Engineer: A loop phenylalanine stands out at this site on ribulose-phosphate 3-epimerase from the Patescibacteria group. The target sequence is: MEVIPAIIPKSYEDLRQKISLVKDFSHFVQIDITDGIFVSSTSWPYSDSVWSEGIFLDMPFCNECNFEFDLMIQDPEKTINDWIMEGASKIVVHVESTDNLELLIAELKEKKIEVGLAFNIETPFDLYSHLLDKADFIQLMGIEKIGFQGQAFSEKIFEKIADLRKRKPDVIMSVDGGVNLENAKRLKEAGVNRVAVGSAVFGSKDIKETIEQFKKI

The binder is a nanobody, numbered sequentially, that starts as: EVQLVESGGGLVQAGGSLRLSCAASGFTSRRLILTWYRQAPGKEREWVAAIISPTSLTYADSVKGRFTISRDNSKNTVYLQMNSLKPEDTAVYYCNVYAITKGVAIAAYWGQGTQVTVSS

Co-folded model of the target and the binder:
């Protein structure tokens, strides 16, 4: 099972501290970005009152880690170049967040950024069936209230996993939200390729051992 | 509150045309995805068409080239123009709106449906 530690950064310093806890055990880290508009929570950089056009901070440990930005933000096309400039290797776009999804996918692929499309539990694949093949992977949200860590895992995800696999037998499938060691085994058995894990990693007694246990699934 | 009322259904011979209308009220500044679904007797409800944005219209493969979804914001109305109708298009047609709200997954609103019957 591919496992990616997921961080909802409260500040730049919080981001730095959490990356430092996992950088020696994972080459990829997912950074969950929330703007208070698409979801009600705010993360860095939106929680930082000094964020403005043209001001960029280097990602902490950018020479030691690769970053996937999970953009839980409204109209991400308006800031997409900023995330690319931050050094994104992968960008996850929530299909519900933009009216310009097809153009945004095309721009990211032209710039050779790996593109994930995220679906909330209740969002039907029918609305975006023509775009499922244009993404490098599909992310399914395992929680109903996105933008927060520690949310309860939703059993509804298994119906959505089965639906996606029926539509696209070979799709790379990721699950994010509420993942732990017990449900990760069930997710792999259901055909999930990758999991993004927050509190089950960062709240564990031994982060290294926990990451290794996920990898062995 | 969002209210959706479909009209324009009826009996038509194969090869004929119908135009369905969905009168909608309660539209707000929330982002909306406007859809049509249909359900034949004893069958599961199936998606037909959607307006995801003013520039993004999508159709089920079974209706591509025959059906056109559109919206008239001045009349607060969603349309489904159905041409080259076939007996297999016989169903109750439902207007449906997906509303995207801050911090919440998509919420769906459904109309009561309008019957379309295509005779051979």
């Amino acid at each position: 099972m591919e496992v990616i530690p997921a961080i909802i950064p409260k500040s730049y310093e919080d981001l730095r501290q959490k990356i430092s806890l996992v950088k020696d055990f994972s080459h990829f880290v997912q950074i969950d970005i929330t703007d208070g508009i698409f979801v009600s929570s705010t993360s860095w950089p939106y929680s930082d009152s000094v964020w403005s056009e043209g001001i960029f901070l280097d990602m902490p440990f950018c020479n030691e880690c690769n970053f996937e930005f999970d953009l839980m933000i409204q109209d991400p096309e308006k800031t997409i170049n900023d995330w690319i400039m931050e050094g994104a290797s992968k960008i996850v776009v929530h299909v519900e967040s933009t009216d310009n999804l097809e153009l945004l996918i095309a721009e990211l692929k032209e710039k050779k950024i790996e593109v994930g499309l995220a679906f909330n539990i209740e969002t039907p694949f029918d609305l975006y069936s023509h775009l499922l093949d244009k993404a490098d992977f599909i992310q399914l949200m395992g929680i109903e209230k996105i933008g927060f860590q520690g949310q309860a895992f939703s059993e509804k995800i298994f119906e959505k996993i089965a639906d996606l696999r029926k539509r696209k037998p070979d799709v790379i499938m990721s699950v994010d939200g509420g993942v732990n060691l017990e449900n990760a085994k069930r997710l792999k058995e259901a055909g999930v390729n990758r999991v993004a894990v927050g509190s089950a990693v960062f709240g564990s007694k031994d982060i290294k051992e926990t990451i290794e246990q996920f990898k062995k699934i | 509150e969002v209210q959706l009322v479909e009209s324009g259904g009826g009996l038509v011979q194969a090869g004929g045309s119908l135009r369905l209308s969905c009168a909608a009220s309660g539209f707000t500044s929330r982002r909306l995805i406007l859809t049509w679904y249909r359900q034949a007797p004893g069958k599961e409800r199936e998606w037909v068409a959607a307006i995801i944005s003013p520039t993004s219209l999508t159709y089920a493969d079974s209706v591509k080239g025959r059906f056109t979804i559109s919206r008239d914001n001045s009349k607060n109305t969603v349309y489904l123009q159905m041409n080259s109708l076939k007996p297999e298009d016989t169903a109750v047609y439902y207007c449906n709106v997906y509303a995207i709200t801050k911090g919440v997954a998509i919420a769906a609103y459904w109309g009561q449906g309008t019957q379309v019957t295509v005779s051979s």

How do they meet?

Analyst: That phenylalanine, target F38, makes a backbone-to-backbone hydrogen bond with binder G103 in CDR3. Binder I33, I52 and Y98 surround L127 on a target helix, while binder R31 forms a salt bridge with target D99. All structures and outcomes here are computed, and none is confirmed by experiment. Each variant is compared with the template, the best design so far.

Engineer: What happens with Y98I and G103R, both in CDR3?

Analyst: The pair is computed to be strongly unfavorable. In the template, Y98 lies against target P124 and L127, and G103 bonds to target F38. The variant cannot be placed reliably, so its contacts are unknown. Losing the broad aromatic ring could hurt, as could forcing arginine into a glycine's space.

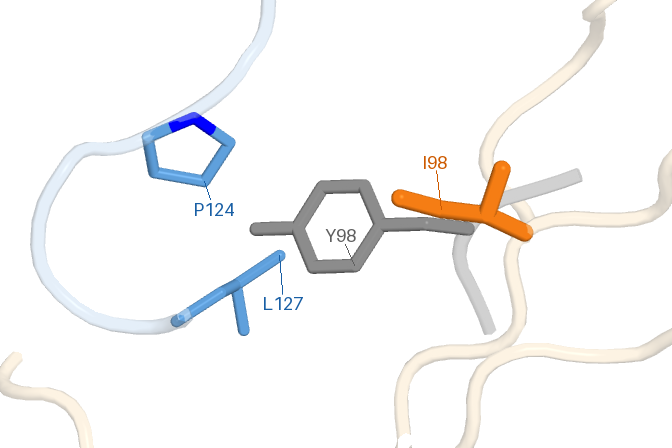
Y98I overlaid on the template's pose near target P124 and L127, with the old side chain gray, the new one orange and target residues blue. In every panel, a dashed line is a polar contact in that particular model; only those that persist from model to model count as bonds in the text.

Engineer: And S53L in CDR2 with Y98D?

Analyst: This is also computed to be strongly unfavorable. Binder S53 touches target D99 and hydrogen-bonds to its backbone, whereas leucine has no hydroxyl to offer. Aspartate at 98 would bring charge to the nonpolar target P124 and L127. Either could be responsible, but the variant has no dependable structure to inspect.

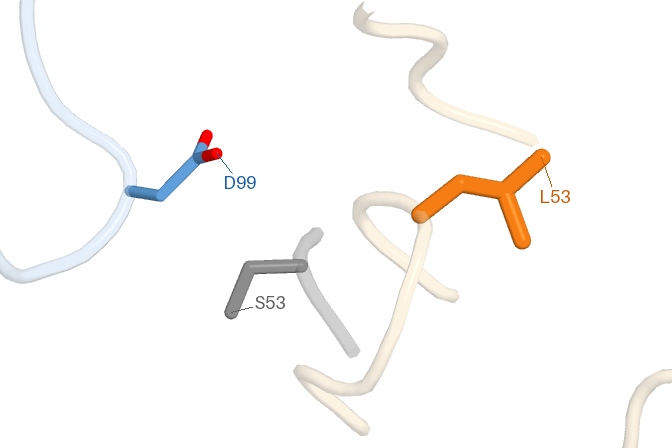
S53L overlaid on the template's pose beside target D99.

Engineer: What about I52V and T58S in CDR2, plus G103S?

Analyst: Together they are computed to be neutral, so the template stays. V52 keeps target Y128 but loses L127, which binder A50 now touches. S58 stays against target H130 and gains a hydrogen bond to the target D126 backbone, while binder S56 bonds to H130. In CDR3, V104 meets target F38, but S103 only grazes it and K102 loses its bond to target G36. The gains and losses may cancel.

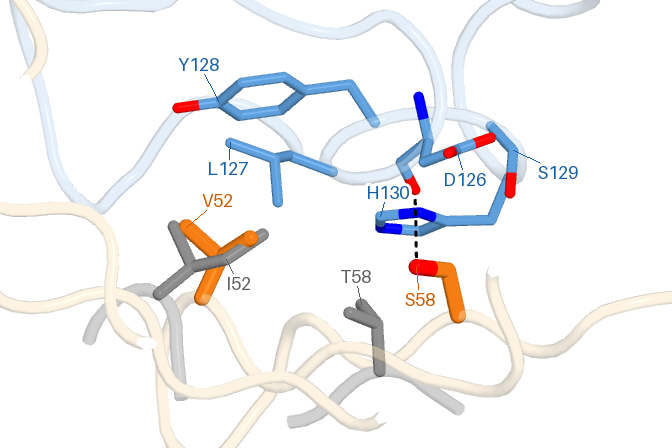
T58S and I52V beside target D126, L127, Y128, S129 and H130.

Engineer: How does I52L fare with A105I in CDR3?

Analyst: It is computed to be unfavorable. Binder I52 rests against target L127 and Y128, and A105 just reaches target N120. The variant's placement is uncertain. Leucine's different branching may fit the helix less well, or isoleucine may be too large at 105.

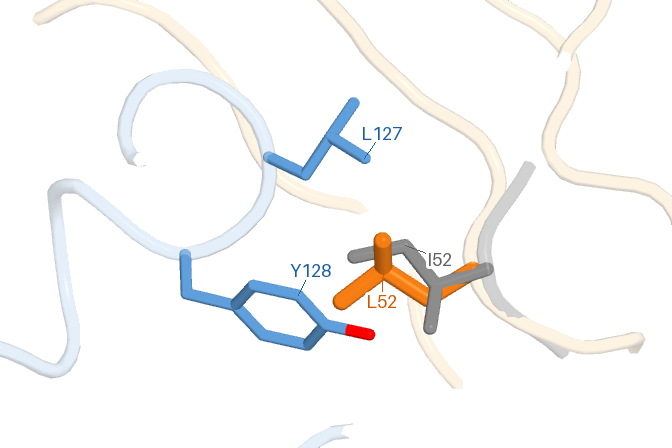
I52L beside target L127 and Y128.

Engineer: Suppose CDR3 takes Y98L, K102P and I106Y.

Analyst: That combination is computed to be strongly unfavorable. Binder K102 bonds to the target G36 backbone and lies along I37 and S40, while binder I106 contacts target E96 and T123. No trustworthy arrangement emerges for the variant. Proline could distort the loop, tyrosine could crowd position 106, and the ring at 98 is gone, so the cause is unresolved.

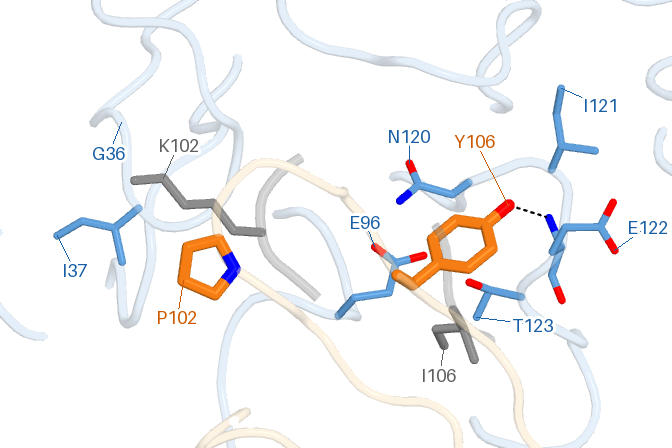
I106Y and K102P among target residues including G36, I37, E96 and T123.

Engineer: What do I33T in CDR1 and I100F in CDR3 do?

Analyst: They are computed to be unfavorable by a wide margin. Binder I33 contacts target L127, and binder I100 contacts target E96, but their replacements cannot be located with confidence. Threonine offers the leucine less nonpolar surface, and phenylalanine may need more room than position 100 allows.

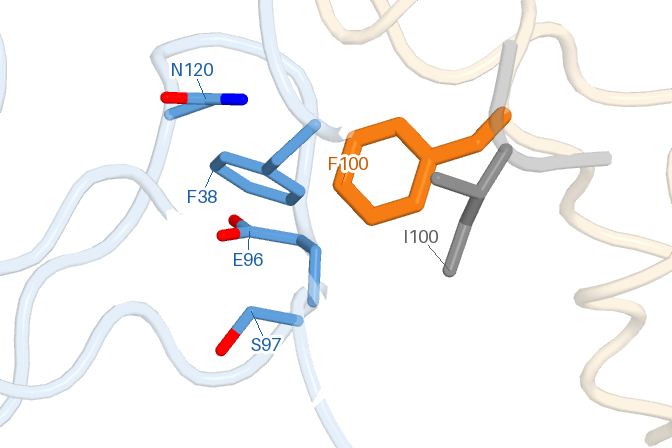
I100F near target F38, E96, S97 and N120.

Engineer: And T58I with V104I in CDR3?

Analyst: This variant is computed to be unfavorable. Binder T58 leans on target H130, while binder V104 has no consistent partner. Both edits add bulk, but the resulting complex is too uncertain for contacts to explain the decline.

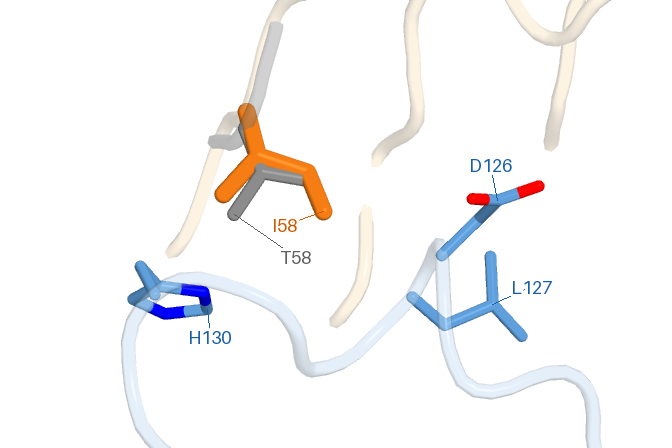
T58I near target D126, L127 and H130.

Engineer: What follows from R31W in CDR1 with S53A?

Analyst: The change is computed to be strongly unfavorable. Besides pairing with target D99, binder R31 hydrogen-bonds to the backbone of target E96 and T98. Tryptophan lacks the positive charge, and alanine removes the hydroxyl beside D99. The variant finds no clear position, plausibly because this polar network is disrupted.

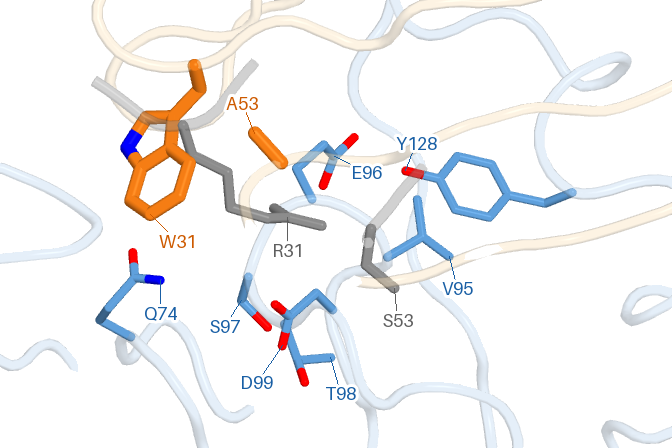
R31W and S53A around target residues including E96, S97, T98 and D99.

Engineer: How about G103L alone?

Analyst: By itself it is computed to be strongly unfavorable. Glycine bonds to the target F38 backbone, but with leucine the nanobody has no reliable placement. Backbone pairing requires a close approach, which a bulky side chain probably obstructs. That would also fit the G103R variant.

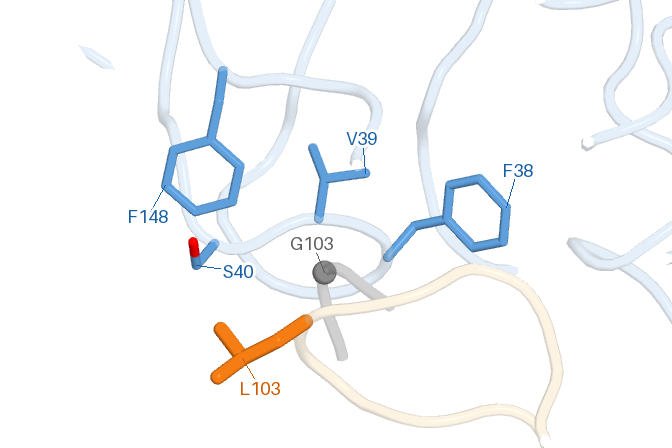
G103L beside target F38, V39, S40 and F148.

Engineer: What about K102Q, A105G and I106L?

Analyst: These are computed to be favorable, and all three enter the template. Q102 keeps lysine's hydrogen bond to target G36, adds one to the I37 backbone and also touches V39. Its amide can both donate and accept hydrogen bonds, which may suit this loop. G105 still skims target N120, and L106 retains target E96 and T123. Binder G103 gains a backbone bond with target I146, although binder R31 and I100 lose packing against target T98 and E96, respectively. No single edit can take the credit.

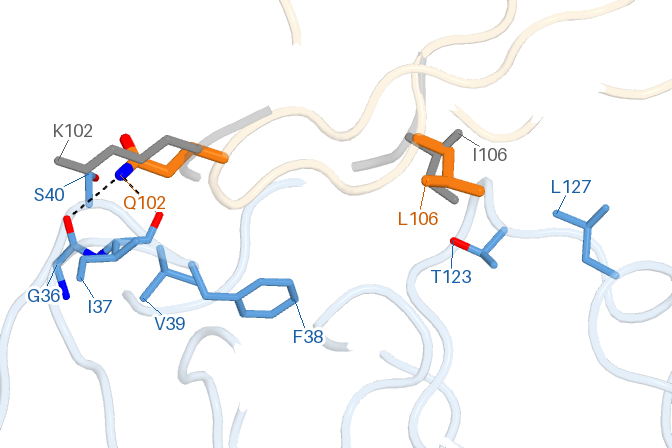
K102Q and I106L with target G36 through S40, T123 and L127.

Engineer: On that template, what does G105D do?

Analyst: It is computed to be unfavorable. Glycine has only a glancing contact with target N120, yet aspartate leaves the whole placement in doubt. Added size, negative charge or reduced backbone freedom could each be the cause.

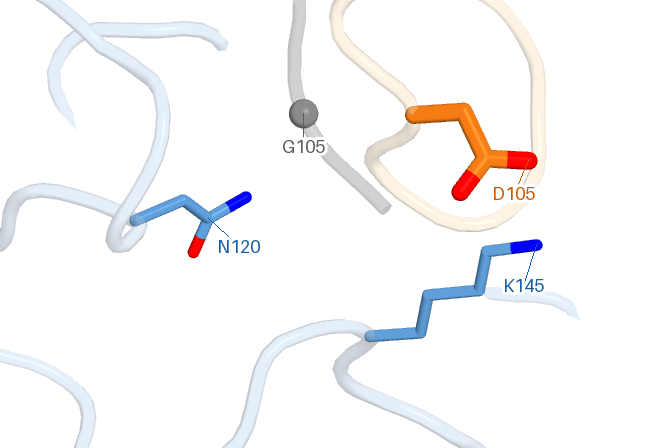
G105D near target N120 and K145.

Engineer: And I52V on its own?

Analyst: Here it is computed to be favorable, and it joins the template. Valine touches target L127 and Y128 as isoleucine does. The new hydrogen bonds appear elsewhere, from binder R31 to the target S97 backbone and from the binder V104 backbone to target N120. A shorter side chain may let the nanobody settle differently. The same edit belongs to the neutral variant, so a combined result can say little about each part.

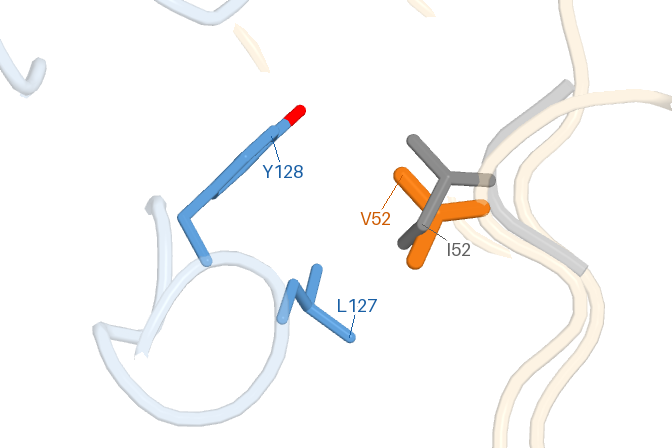
I52V beside target L127 and Y128.

Engineer: How do two tyrosines, I100Y and G105Y, fare?

Analyst: They are computed to be strongly unfavorable. Y100 only brushes target E96, like the isoleucine it replaces. Y105 rests against target K145, where glycine skims E96 and N120. However, binder R31 loses its bond to target S97, binder G103 its bond to target I146, and binder L106 its contact with target E96. The rings may push neighboring residues out of place, outweighing the new contact.

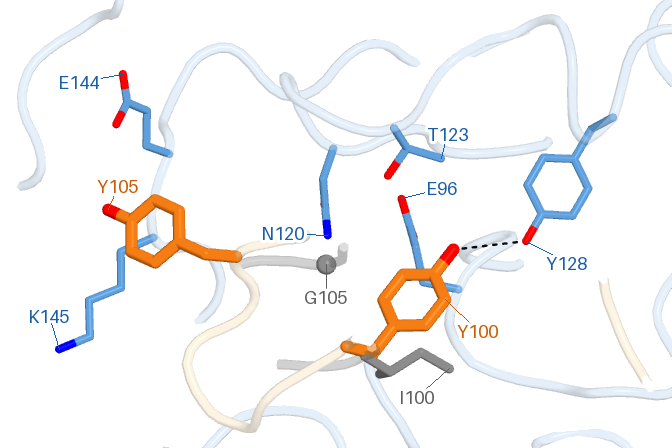
I100Y and G105Y among target residues including E96, N120 and K145.

Engineer: What happens with T58V and G103S?

Analyst: The pair is computed to be favorable and is carried forward. V58, like threonine, has only faint contact with target L127 and H130, now also D126. S103 keeps glycine's backbone bonds to target F38 and I146, adds contact with V39 and K145, and hydrogen-bonds to both the backbone and side chain of S40. A small polar residue seems to suit the space between these target loops, though the valine's contribution cannot be separated.

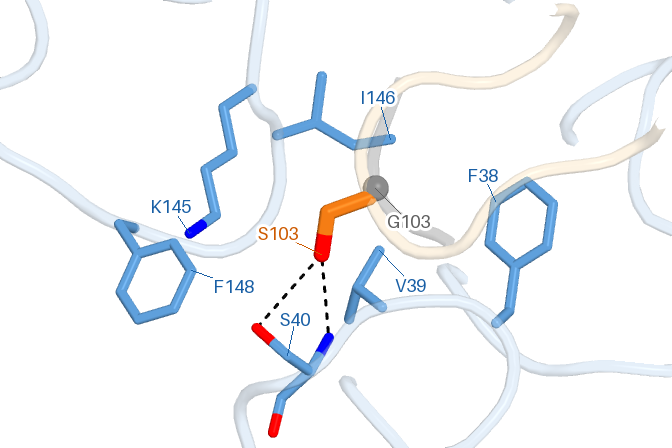
G103S among target F38, V39, S40, K145, I146 and F148.

Engineer: And I100V with T101E in CDR3?

Analyst: This variant is computed to be favorable and becomes the template. Before and after, binder position 100 hardly reaches target E96, and position 101 hardly reaches target F38. One edit trims a side chain and the other adds negative charge, but the contacts do not explain the gain.

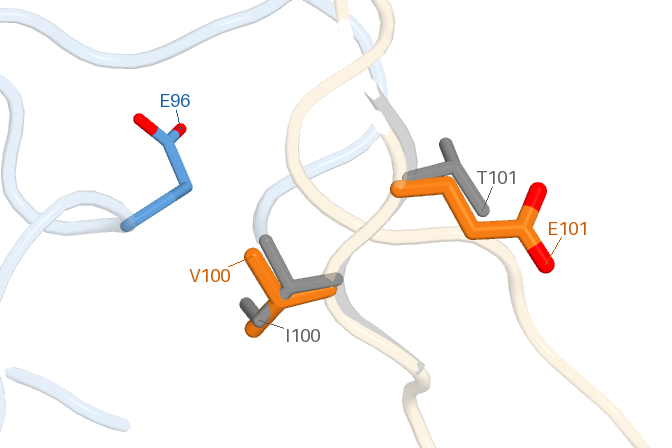
I100V and T101E near target E96.

Engineer: Which design comes out best overall?

Analyst: That last template, which carries I52V, T58V, I100V, T101E, K102Q, G103S, A105G and I106L. Its interface is confidently predicted and is computed to be far more favorable than the starting one. Its sequence is: EVQLVESGGGLVQAGGSLRLSCAASGFTSRRLILTWYRQAPGKEREWVAAIVSPTSLVYADSVKGRFTISRDNSKNTVYLQMNSLKPEDTAVYYCNVYAVEQSVGLAAYWGQGTQVTVSS

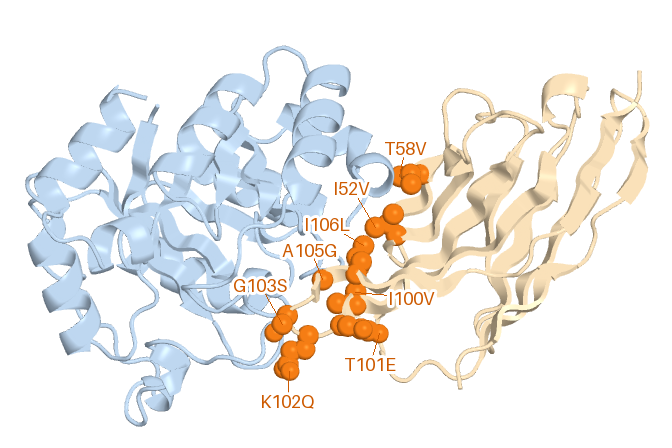
The whole final complex, with the target pale blue, the binder pale orange and side chains that differ from the start as orange spheres.

Engineer: So what does this target want from a binder?

Analyst: Around the target helix, the predictions favor nonpolar and aromatic side chains: binder I33, V52 and Y98 against target L127, and framework W47 against target D126. At target E96 through D99, they favor keeping the charge of binder R31 and the hydroxyl of S53. Every variant replacing binder R31, I33, S53 or Y98 fares much worse, although none isolates one of those edits.

In CDR3, they favor hydrogen bonds to the target's loops, through glutamine at 102, serine at 103 and the backbone of V104, with leucine at 106 against target E96 and T123. The clearest things to avoid are leucine at 103 and aspartate at 105. Combined edits also argue against aromatic rings at 100 and bulk at 105, so the predictions favor compact side chains that let this loop lie close to the target's backbone.